# Fitting a nanobody to an acidic helical surface

The starting design was a 126-residue nanobody, modelled against a largely helical face of a DUF892 family protein from Persicimonas caeni. Every structure and outcome here comes from computer prediction, not laboratory measurement.

Target sequence: MHSPTHREETMVFGKKKQHIDNLNDLYSQQLQEQYSVENEYLDLLADLNETASLANLKEALVEERRRTEQHRETIERICRRRNLDPEGHSSKGMKALTKSVGDAIDVDGEPAVRDLVIMTLLRRVKQFEGSGFEMLRTYADKLGFDEDARDHQKMVEEENVATAQLADVADNKILKGLKTYD

Starting nanobody: QVQLVESGGGPVEAGGSLRLSCAASGRTDDIYMMAWFRQAPGKEREFLSVLRKHISRASIADSVKGRFTMSRDPAKITVYLQMNGLKPEDTAVYYCAAVRNSTLEDVITGTASFDWGQGTQVTVSS

Predicted complex (target, then binder):
Amino acid sequence: MHSPTHREETMVFGKKKQHIDNLNDLYSQQLQEQYSVENEYLDLLADLNETASLANLKEALVEERRRTEQHRETIERICRRRNLDPEGHSSKGMKALTKSVGDAIDVDGEPAVRDLVIMTLLRRVKQFEGSGFEMLRTYADKLGFDEDARDHQKMVEEENVATAQLADVADNKILKGLKTYD
Amino acid sequence: QVQLVESGGGPVEAGGSLRLSCAASGRTDDIYMMAWFRQAPGKEREFLSVLRKHISRASIADSVKGRFTMSRDPAKITVYLQMNGLKPEDTAVYYCAAVRNSTLEDVITGTASFDWGQGTQVTVSS
């Protein structure tokens, strides 16, 4: 009548796969993955801040870090409400994306062009981050976790504002000073 | 809950070379930087080099630039310190360190929150 699934649960330590049977389990796993997303982004931001040349870009990256730290704290609060350890799952997708961005900017070249590469690649990273919050909002809403849903929605809105701020730096601070030849 | 295991130390003659390695295991997902330090007898721990998560270029202390290089094997979460042209003054205990949440400046100045390995002895004879 009852038997183990195809996945045998053999140990707590190591690489045991999570068991997901319902939306609450999925929500919990995705919260943990989003925590990983924020941590990976913070590490990338530290590297970008050391790499960026234009003062306005460095200032924008500091604000990105501050906001991302606040979002990480919000995820921690949500996890506490759910009696959940935030560190249960990592985002392999974000790890790969942030490594790819790091590799792309780890080159020699004109500093202003490298700053523009930073801005261009951050669009992909912020899309990945923002879609995670939107997904979590949708799941929280369906689960009746109204406070969680409001927290996720606020972070979606803050991501949209942040994206506009970065676009302004690219358009009005980097591109205006860029040589087209040389 | 990260474990750092250094290896590759030992006696070497002046002018010789050694390759130190440091394998990280346990909770490694949130390690941002890996660093090498050394401590000579009677001296404070000295920064040597650091690798950041996404940047392949190591930051190397001026005192050893040109002689020491740092690298990693991402498949094993292992970092290496290649030491060439060794001198008696390089005699020290060499430490691997992991850093989770600090700036590059804090690492270079030794003020970061480090997870340390046990160290490996390098002894350079003339």

Residues are numbered sequentially along each chain, not by an antibody scheme.

Of the nanobody's three binding loops, CDR2 made most of the contacts. Its Lys53 formed salt bridges with target Glu40 and Asp43, His54 and Ile55 lay against target Asp47, and Ser56 and Arg57 reached target Asp106. In CDR1, Tyr32 also met target Asp47, while Arg27 and Asp29 paired with target Glu87 and Lys95, respectively. Leu104 of CDR3 rested on target Glu50.

Each mutant was built from and compared with the best design so far, called the template. All substitutions were in the nanobody.

## 1. Asp29→Tyr + Arg52→Tyr

Asp29 had a salt bridge with target Lys95, and Arg52 leaned on target Glu50. The mutant was expected to be a weaker binder, so the starting design remained the template. It could not be placed reliably on the target. Losing charges that complemented the nearby surface may have hurt at either site.

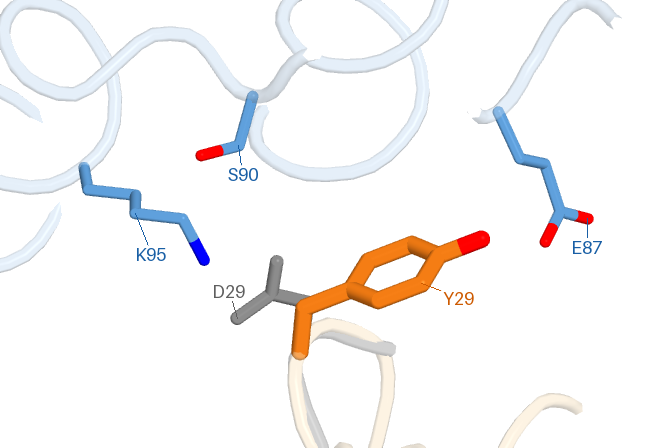
Asp29→Tyr is overlaid on the earlier pose near target Glu87, Ser90 and Lys95, with the old side chain gray, the new one orange and target residues blue. Each close-up shows one of several predicted models, with close polar atoms joined by dashes; the text follows the consensus of the predictions, so the two can differ.

## 2. His54→Phe + Ser56→Tyr

His54 touched target Asp43, Leu44 and Thr98 and hydrogen-bonded to Asp47, while Ser56 hydrogen-bonded to target Asp106. This pair was expected to give a stronger binder, and both substitutions entered the template.

Phe54 gave up the side-chain hydrogen bond but kept the backbone one and the packing, which extended to target Gly102. Tyr56 lay against target Asp106 and hydrogen-bonded to Asp103. Elsewhere, binder Arg52 and Arg100 gained salt bridges with target Glu50 and Glu87, respectively. A nonpolar ring plausibly suited the patch around target Leu44, though neither substitution was tested alone.

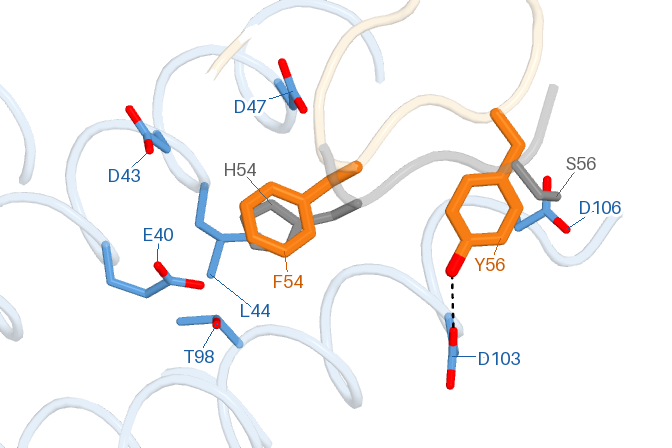
His54→Phe and Ser56→Tyr are shown with target residues including Leu44, Asp47, Thr98, Asp103 and Asp106.

## 3. Lys53→Asn + Phe54→Ala

Lys53 bridged target Glu40 and Asp43, and Phe54 covered the patch around target Leu44, Thr98 and Gly102. A much weaker binder was expected, and the mutant was dropped. No dependable binding arrangement emerged. Asparagine has no charge and alanine has no ring, so lost salt bridges, lost packing or both could have been responsible.

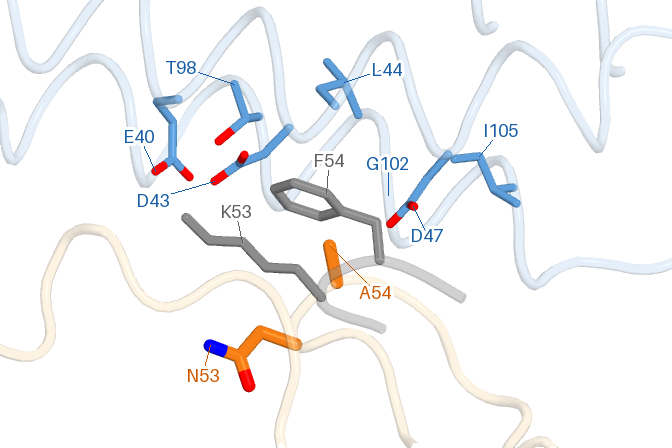
Lys53→Asn and Phe54→Ala are overlaid on the earlier pose near target Glu40, Asp43, Leu44 and Thr98.

## 4. Arg27→Ile + Lys53→Leu

Both original residues made salt bridges, Arg27 with target Glu87 and Lys53 with target Glu40 and Asp43. The mutant was expected to bind far more weakly and was set aside. Its position on the target was uncertain, but hydrophobic side chains were probably poor partners for these acidic groups.

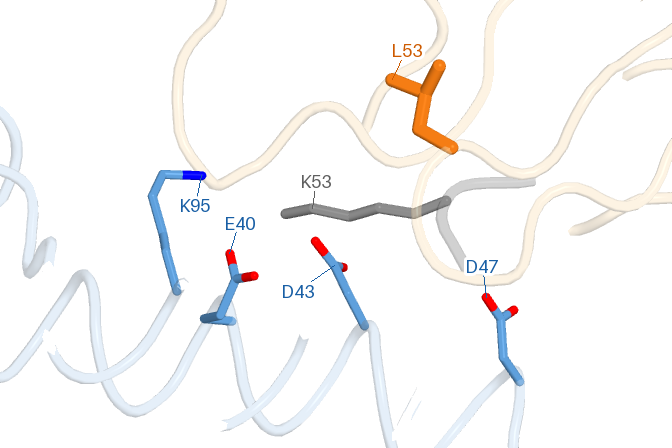
Lys53→Leu is superimposed on the earlier pose beside target Glu40, Asp43, Asp47 and Lys95.

## 5. Tyr56→Asn + Thr109→Arg

Tyr56 contacted target Asp103 and Asp106, whereas Thr109 in CDR3 had no consistent partner. Predicted binding was about the same, and the template stayed as it was.

Asn56 hydrogen-bonded to target Asp106, Arg109 found no lasting contact, and binder Asp29 lost a hydrogen bond to target Ser90. Position 56 apparently did not need a ring, perhaps because one polar contact could replace another.

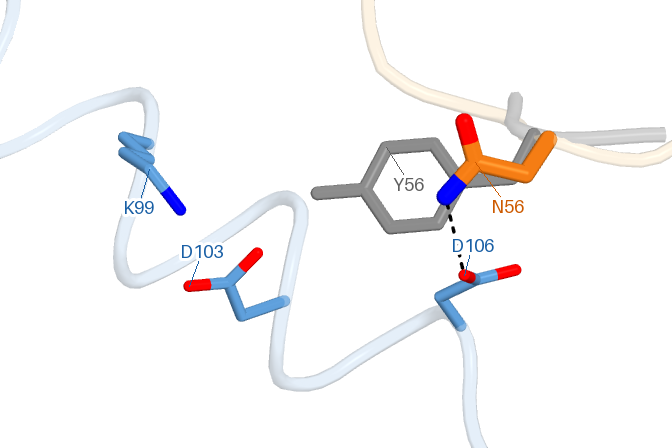
Tyr56→Asn appears with target Lys99, Asp103 and Asp106.

## 6. Ile55→Gly

Ile55 rested against target Asp47, Glu50 and Thr51. Removing its side chain was expected to produce a much weaker binder, so isoleucine stayed. The mutant had no convincing placement. Glycine probably cost both packing surface and rigidity in the loop that also carried Lys53 and Phe54.

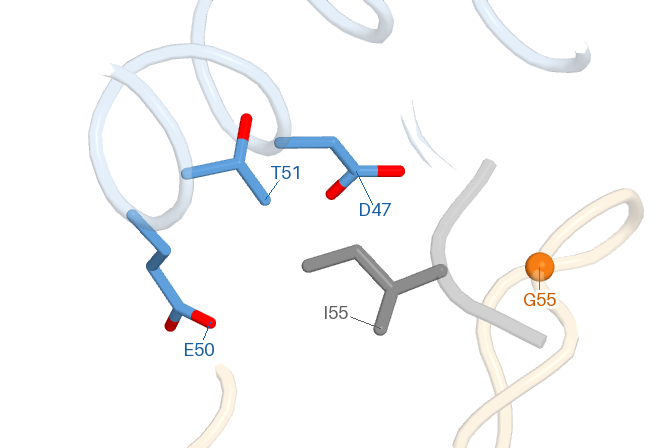
Ile55→Gly is overlaid on the earlier pose next to target Asp47, Glu50 and Thr51.

## 7. Tyr32→Asn

Tyr32 lay across target Asp43 and Asp47, hydrogen-bonding to the latter. The mutant was predicted to be a far weaker binder and was not kept. Its contacts could not be assigned with confidence. Asparagine can form hydrogen bonds too, but it may have lacked the reach or flat surface of a ring.

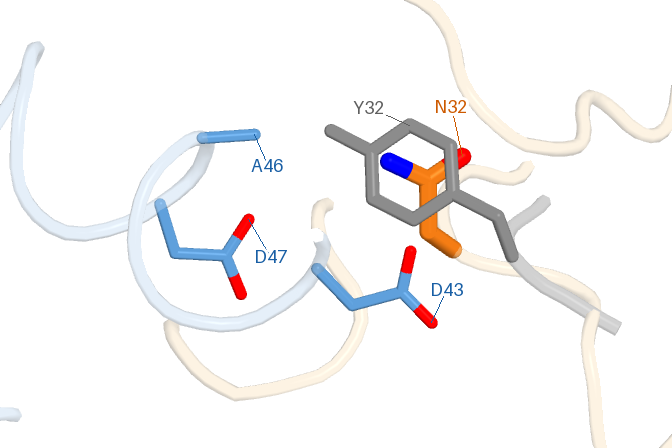
Tyr32→Asn is shown beside target Asp43, Ala46 and Asp47.

## 8. Ile31→Arg

Ile31 only grazed target Asp43. With arginine there, the nanobody was expected to bind much more weakly, and the template was retained.

No reliable complex was predicted, and such a small original contact does not explain the loss. Isoleucine may have supported the shape of CDR1. A nearby acid was evidently not enough to make a positive charge useful.

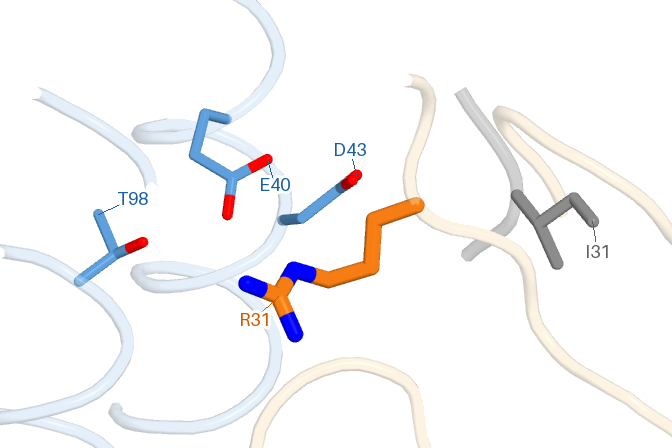
Ile31→Arg is superimposed on the earlier pose near target Glu40, Asp43 and Thr98.

## 9. Asp30→Arg + Tyr56→Lys

Asp30 sat near another negative charge, target Glu87, while Tyr56 touched target Asp103 and Asp106. A stronger binder was expected, and this mutant became the template.

Arg30 formed a salt bridge with target Glu87 and leaned on Asn39. Lys56 stayed against target Asp106, without the hydrogen bond to Asp103, and the backbone of binder Ile55 gained a hydrogen bond to target Asp47. Turning repulsion into attraction at position 30 is a plausible explanation, although the new charge at 56 may also have contributed.

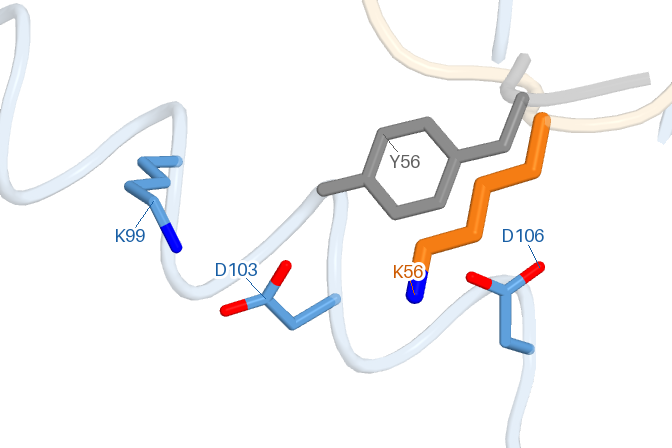
Tyr56→Lys is drawn with target Lys99, Asp103 and Asp106.

## 10. Lys53→Arg

Lys53 paired with target Glu40 and Asp43 and also fitted closely against the latter. Although the charge was preserved, the mutant was expected to be a much weaker binder, and lysine stayed.

Arg53 kept both salt bridges but lost the close packing and lay near the positive target Lys95. Lysine also approached that residue in other models, so the contacts only partly explain the result. The broader tip of arginine may have fitted this site poorly.

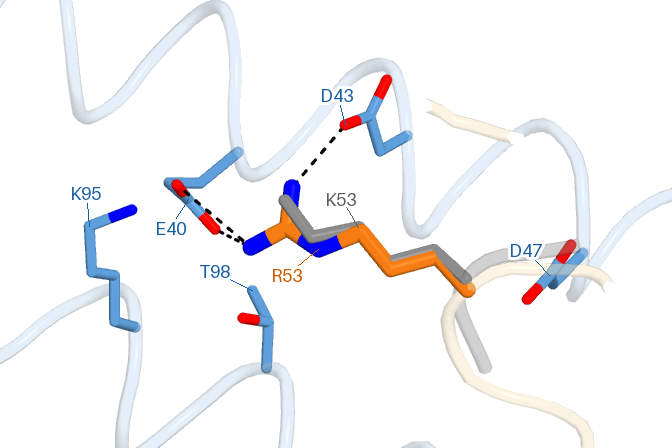
Lys53→Arg is shown among target Glu40, Asp43, Asp47, Lys95 and Thr98.

## 11. Lys53→Arg + Phe54→Lys

Lys53 held target Glu40 and Asp43, and the neighbouring Phe54 touched target Asp43, Leu44, Asp47, Thr98 and Gly102. Far weaker binding was predicted, and neither substitution was kept. The nanobody found no well-defined position. Because Arg53 was already damaging alone, this mutant said little about lysine at 54.

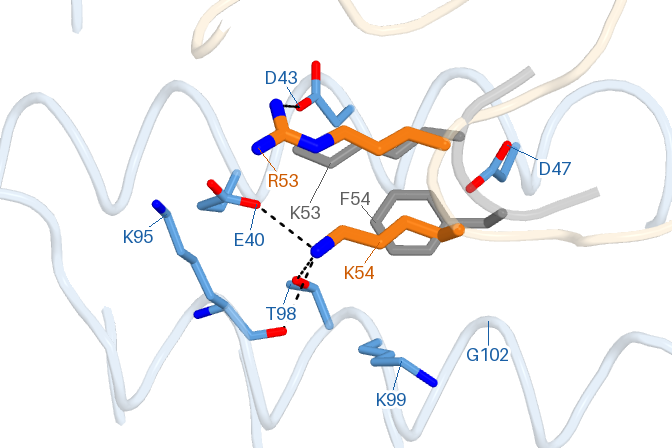
Lys53→Arg and Phe54→Lys appear with target residues including Glu40, Asp43, Asp47, Lys95 and Lys99.

## 12. Phe54→Arg + Leu104→Gln

Phe54 occupied the patch around target Leu44 and Thr98, while Leu104 had no persistent contact in this template. The pair was expected to make a much weaker binder and was discarded. Its binding geometry was unresolved. Putting a charge where a nonpolar ring had packed seems the likelier cause, but Gln104 could have played a part.

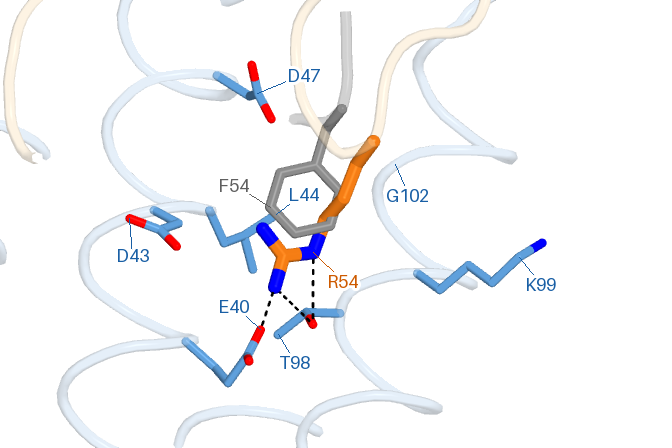
Phe54→Arg is drawn with target residues including Asp43, Leu44, Asp47, Thr98 and Gly102.

## 13. Tyr32→His

Tyr32 covered target Asp43, Ala46 and Asp47, with a hydrogen bond to Asp47. This mutant was expected to be a much stronger binder, and His32 joined the template.

Histidine kept a hydrogen bond to target Asp47 and added bonds to both the side chain and backbone of Asp43. Among several shifts nearby, binder Asn101 gained a hydrogen bond to the backbone of target Asn39. A compact ring with polar nitrogens probably matched these acids better than bulky tyrosine, while offering shape and reach that asparagine lacked.

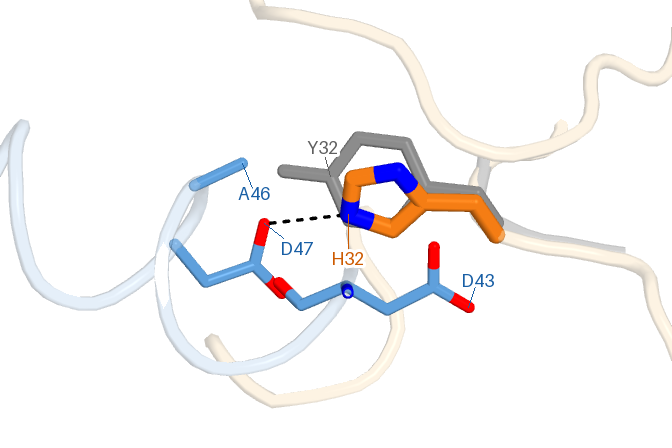
Tyr32→His is shown next to target Asp43, Ala46 and Asp47.

## 14. Asp29→Lys + His32→Tyr

The backbone of Asp29 hydrogen-bonded to target Lys95, and His32 bonded to target Asp43 and Asp47. The prediction was a far weaker binder, leaving the template unchanged. No trustworthy placement emerged. Undoing the histidine gain could account for this, and Lys29 may also have been repelled by target Lys95.

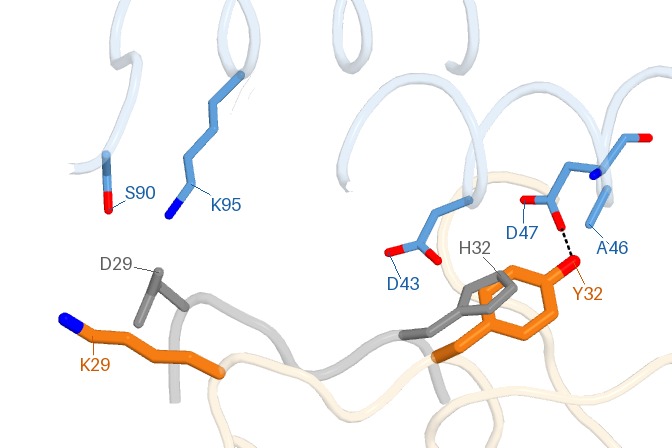
Asp29→Lys and His32→Tyr appear with target Asp43, Ala46, Asp47, Ser90 and Lys95.

## 15. Ile31→Arg + Asn101→Arg

Ile31 brushed target Asp43, while Asn101 hydrogen-bonded to target Asn39, Asp43 and Arg72. The mutant was expected to bind much more weakly and was dropped.

Arg31 had no regular partner. Arg101 gained a salt bridge with target Asp43 but approached the positive Arg72, and binder His32 lost its bond to the side chain of target Asp43. The new salt bridge may have come at the expense of a better network, though Arg31 had already been harmful alone.

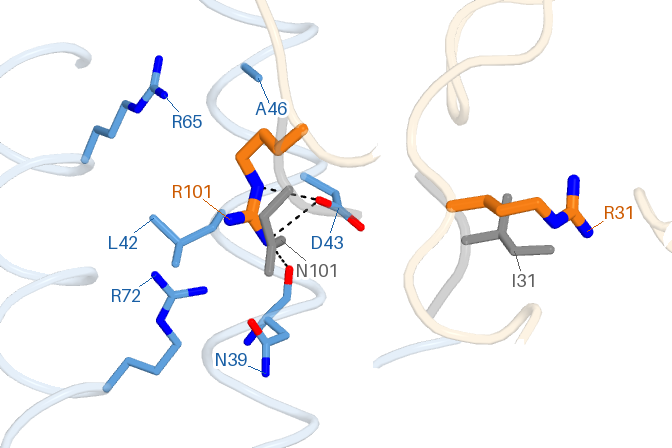
Ile31→Arg and Asn101→Arg are drawn with target Asn39, Leu42, Asp43, Ala46, Arg65 and Arg72.

## 16. Asp29→Tyr + Lys53→Ile

Asp29 met target Lys95 through its backbone, and Lys53 bridged target Glu40 and Asp43. A much weaker binder was expected, so both original residues stayed. The modelled complex was too uncertain to interpret. Loss of the lysine's salt bridges is a likely cause, but Tyr29 had also appeared in an unfavorable pair before.

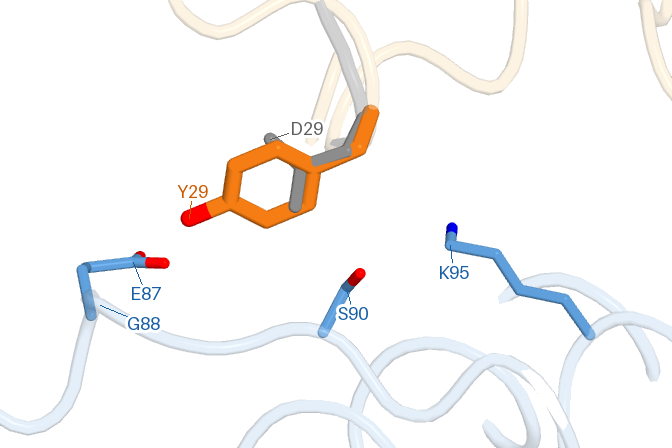
Asp29→Tyr is overlaid on the earlier pose near target Glu87, Gly88, Ser90 and Lys95.

## 17. Arg30→Ser + Asn101→Leu

Arg30 engaged target Asn39 and Glu87, and Asn101 linked target Asn39, Asp43 and Arg72. This mutant was predicted to be a far weaker binder and was not carried forward.

Ser30 made no lasting contact, and Leu101 merely rested on target Leu42. Binder His32 lost its hydrogen bonds to target Asp43, although binder Asp29 regained a salt bridge with target Lys95. The two substitutions together probably dismantled a polar network shared by CDR1 and CDR3.

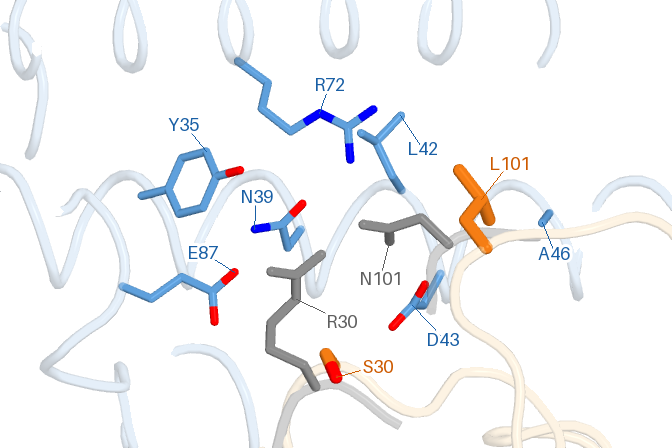
Arg30→Ser and Asn101→Leu are shown with target residues including Asn39, Leu42, Asp43, Arg72 and Glu87.

## The resulting design

The best design was mutant 13, which carried Asp30→Arg + Tyr32→His + His54→Phe + Ser56→Lys relative to the start. It was expected to be a much stronger binder than the original, and its interface was predicted with confidence.

Final sequence: QVQLVESGGGPVEAGGSLRLSCAASGRTDRIHMMAWFRQAPGKEREFLSVLRKFIKRASIADSVKGRFTMSRDPAKITVYLQMNGLKPEDTAVYYCAAVRNSTLEDVITGTASFDWGQGTQVTVSS

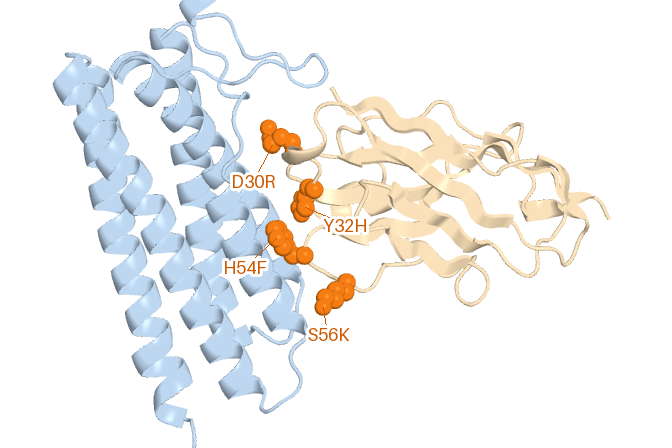
The final complex is shown with the target pale blue, the nanobody pale orange and side chains that differ from the start as orange spheres.

## What this target wants

The predictions favored a close fit around target Asp43 and Asp47. The clearest evidence came from single substitutions in the binder: a small polar ring, histidine, at 32; lysine rather than arginine at 53; and isoleucine rather than glycine at 55. Paired substitutions suggested a nonpolar ring at 54, against target Leu44 and Thr98, and a small hydrogen-bonding residue such as asparagine at 101.

Around that core, the favored design placed Arg27, Arg30 and Arg100 opposite target Glu87, and Asp29 near target Lys95. Position 56 seemed tolerant of different polar side chains, with lysine ultimately forming a salt bridge to target Asp106.

The predictions argued against stripping side chains from binder positions 53 to 55, replacing charged or hydrogen-bonding partners with hydrophobic ones, and adding positive charge indiscriminately. Acidic as this surface is, arginine at either 31 or 53 sharply weakened predicted binding, so charge appeared to help only where the side chain also fitted.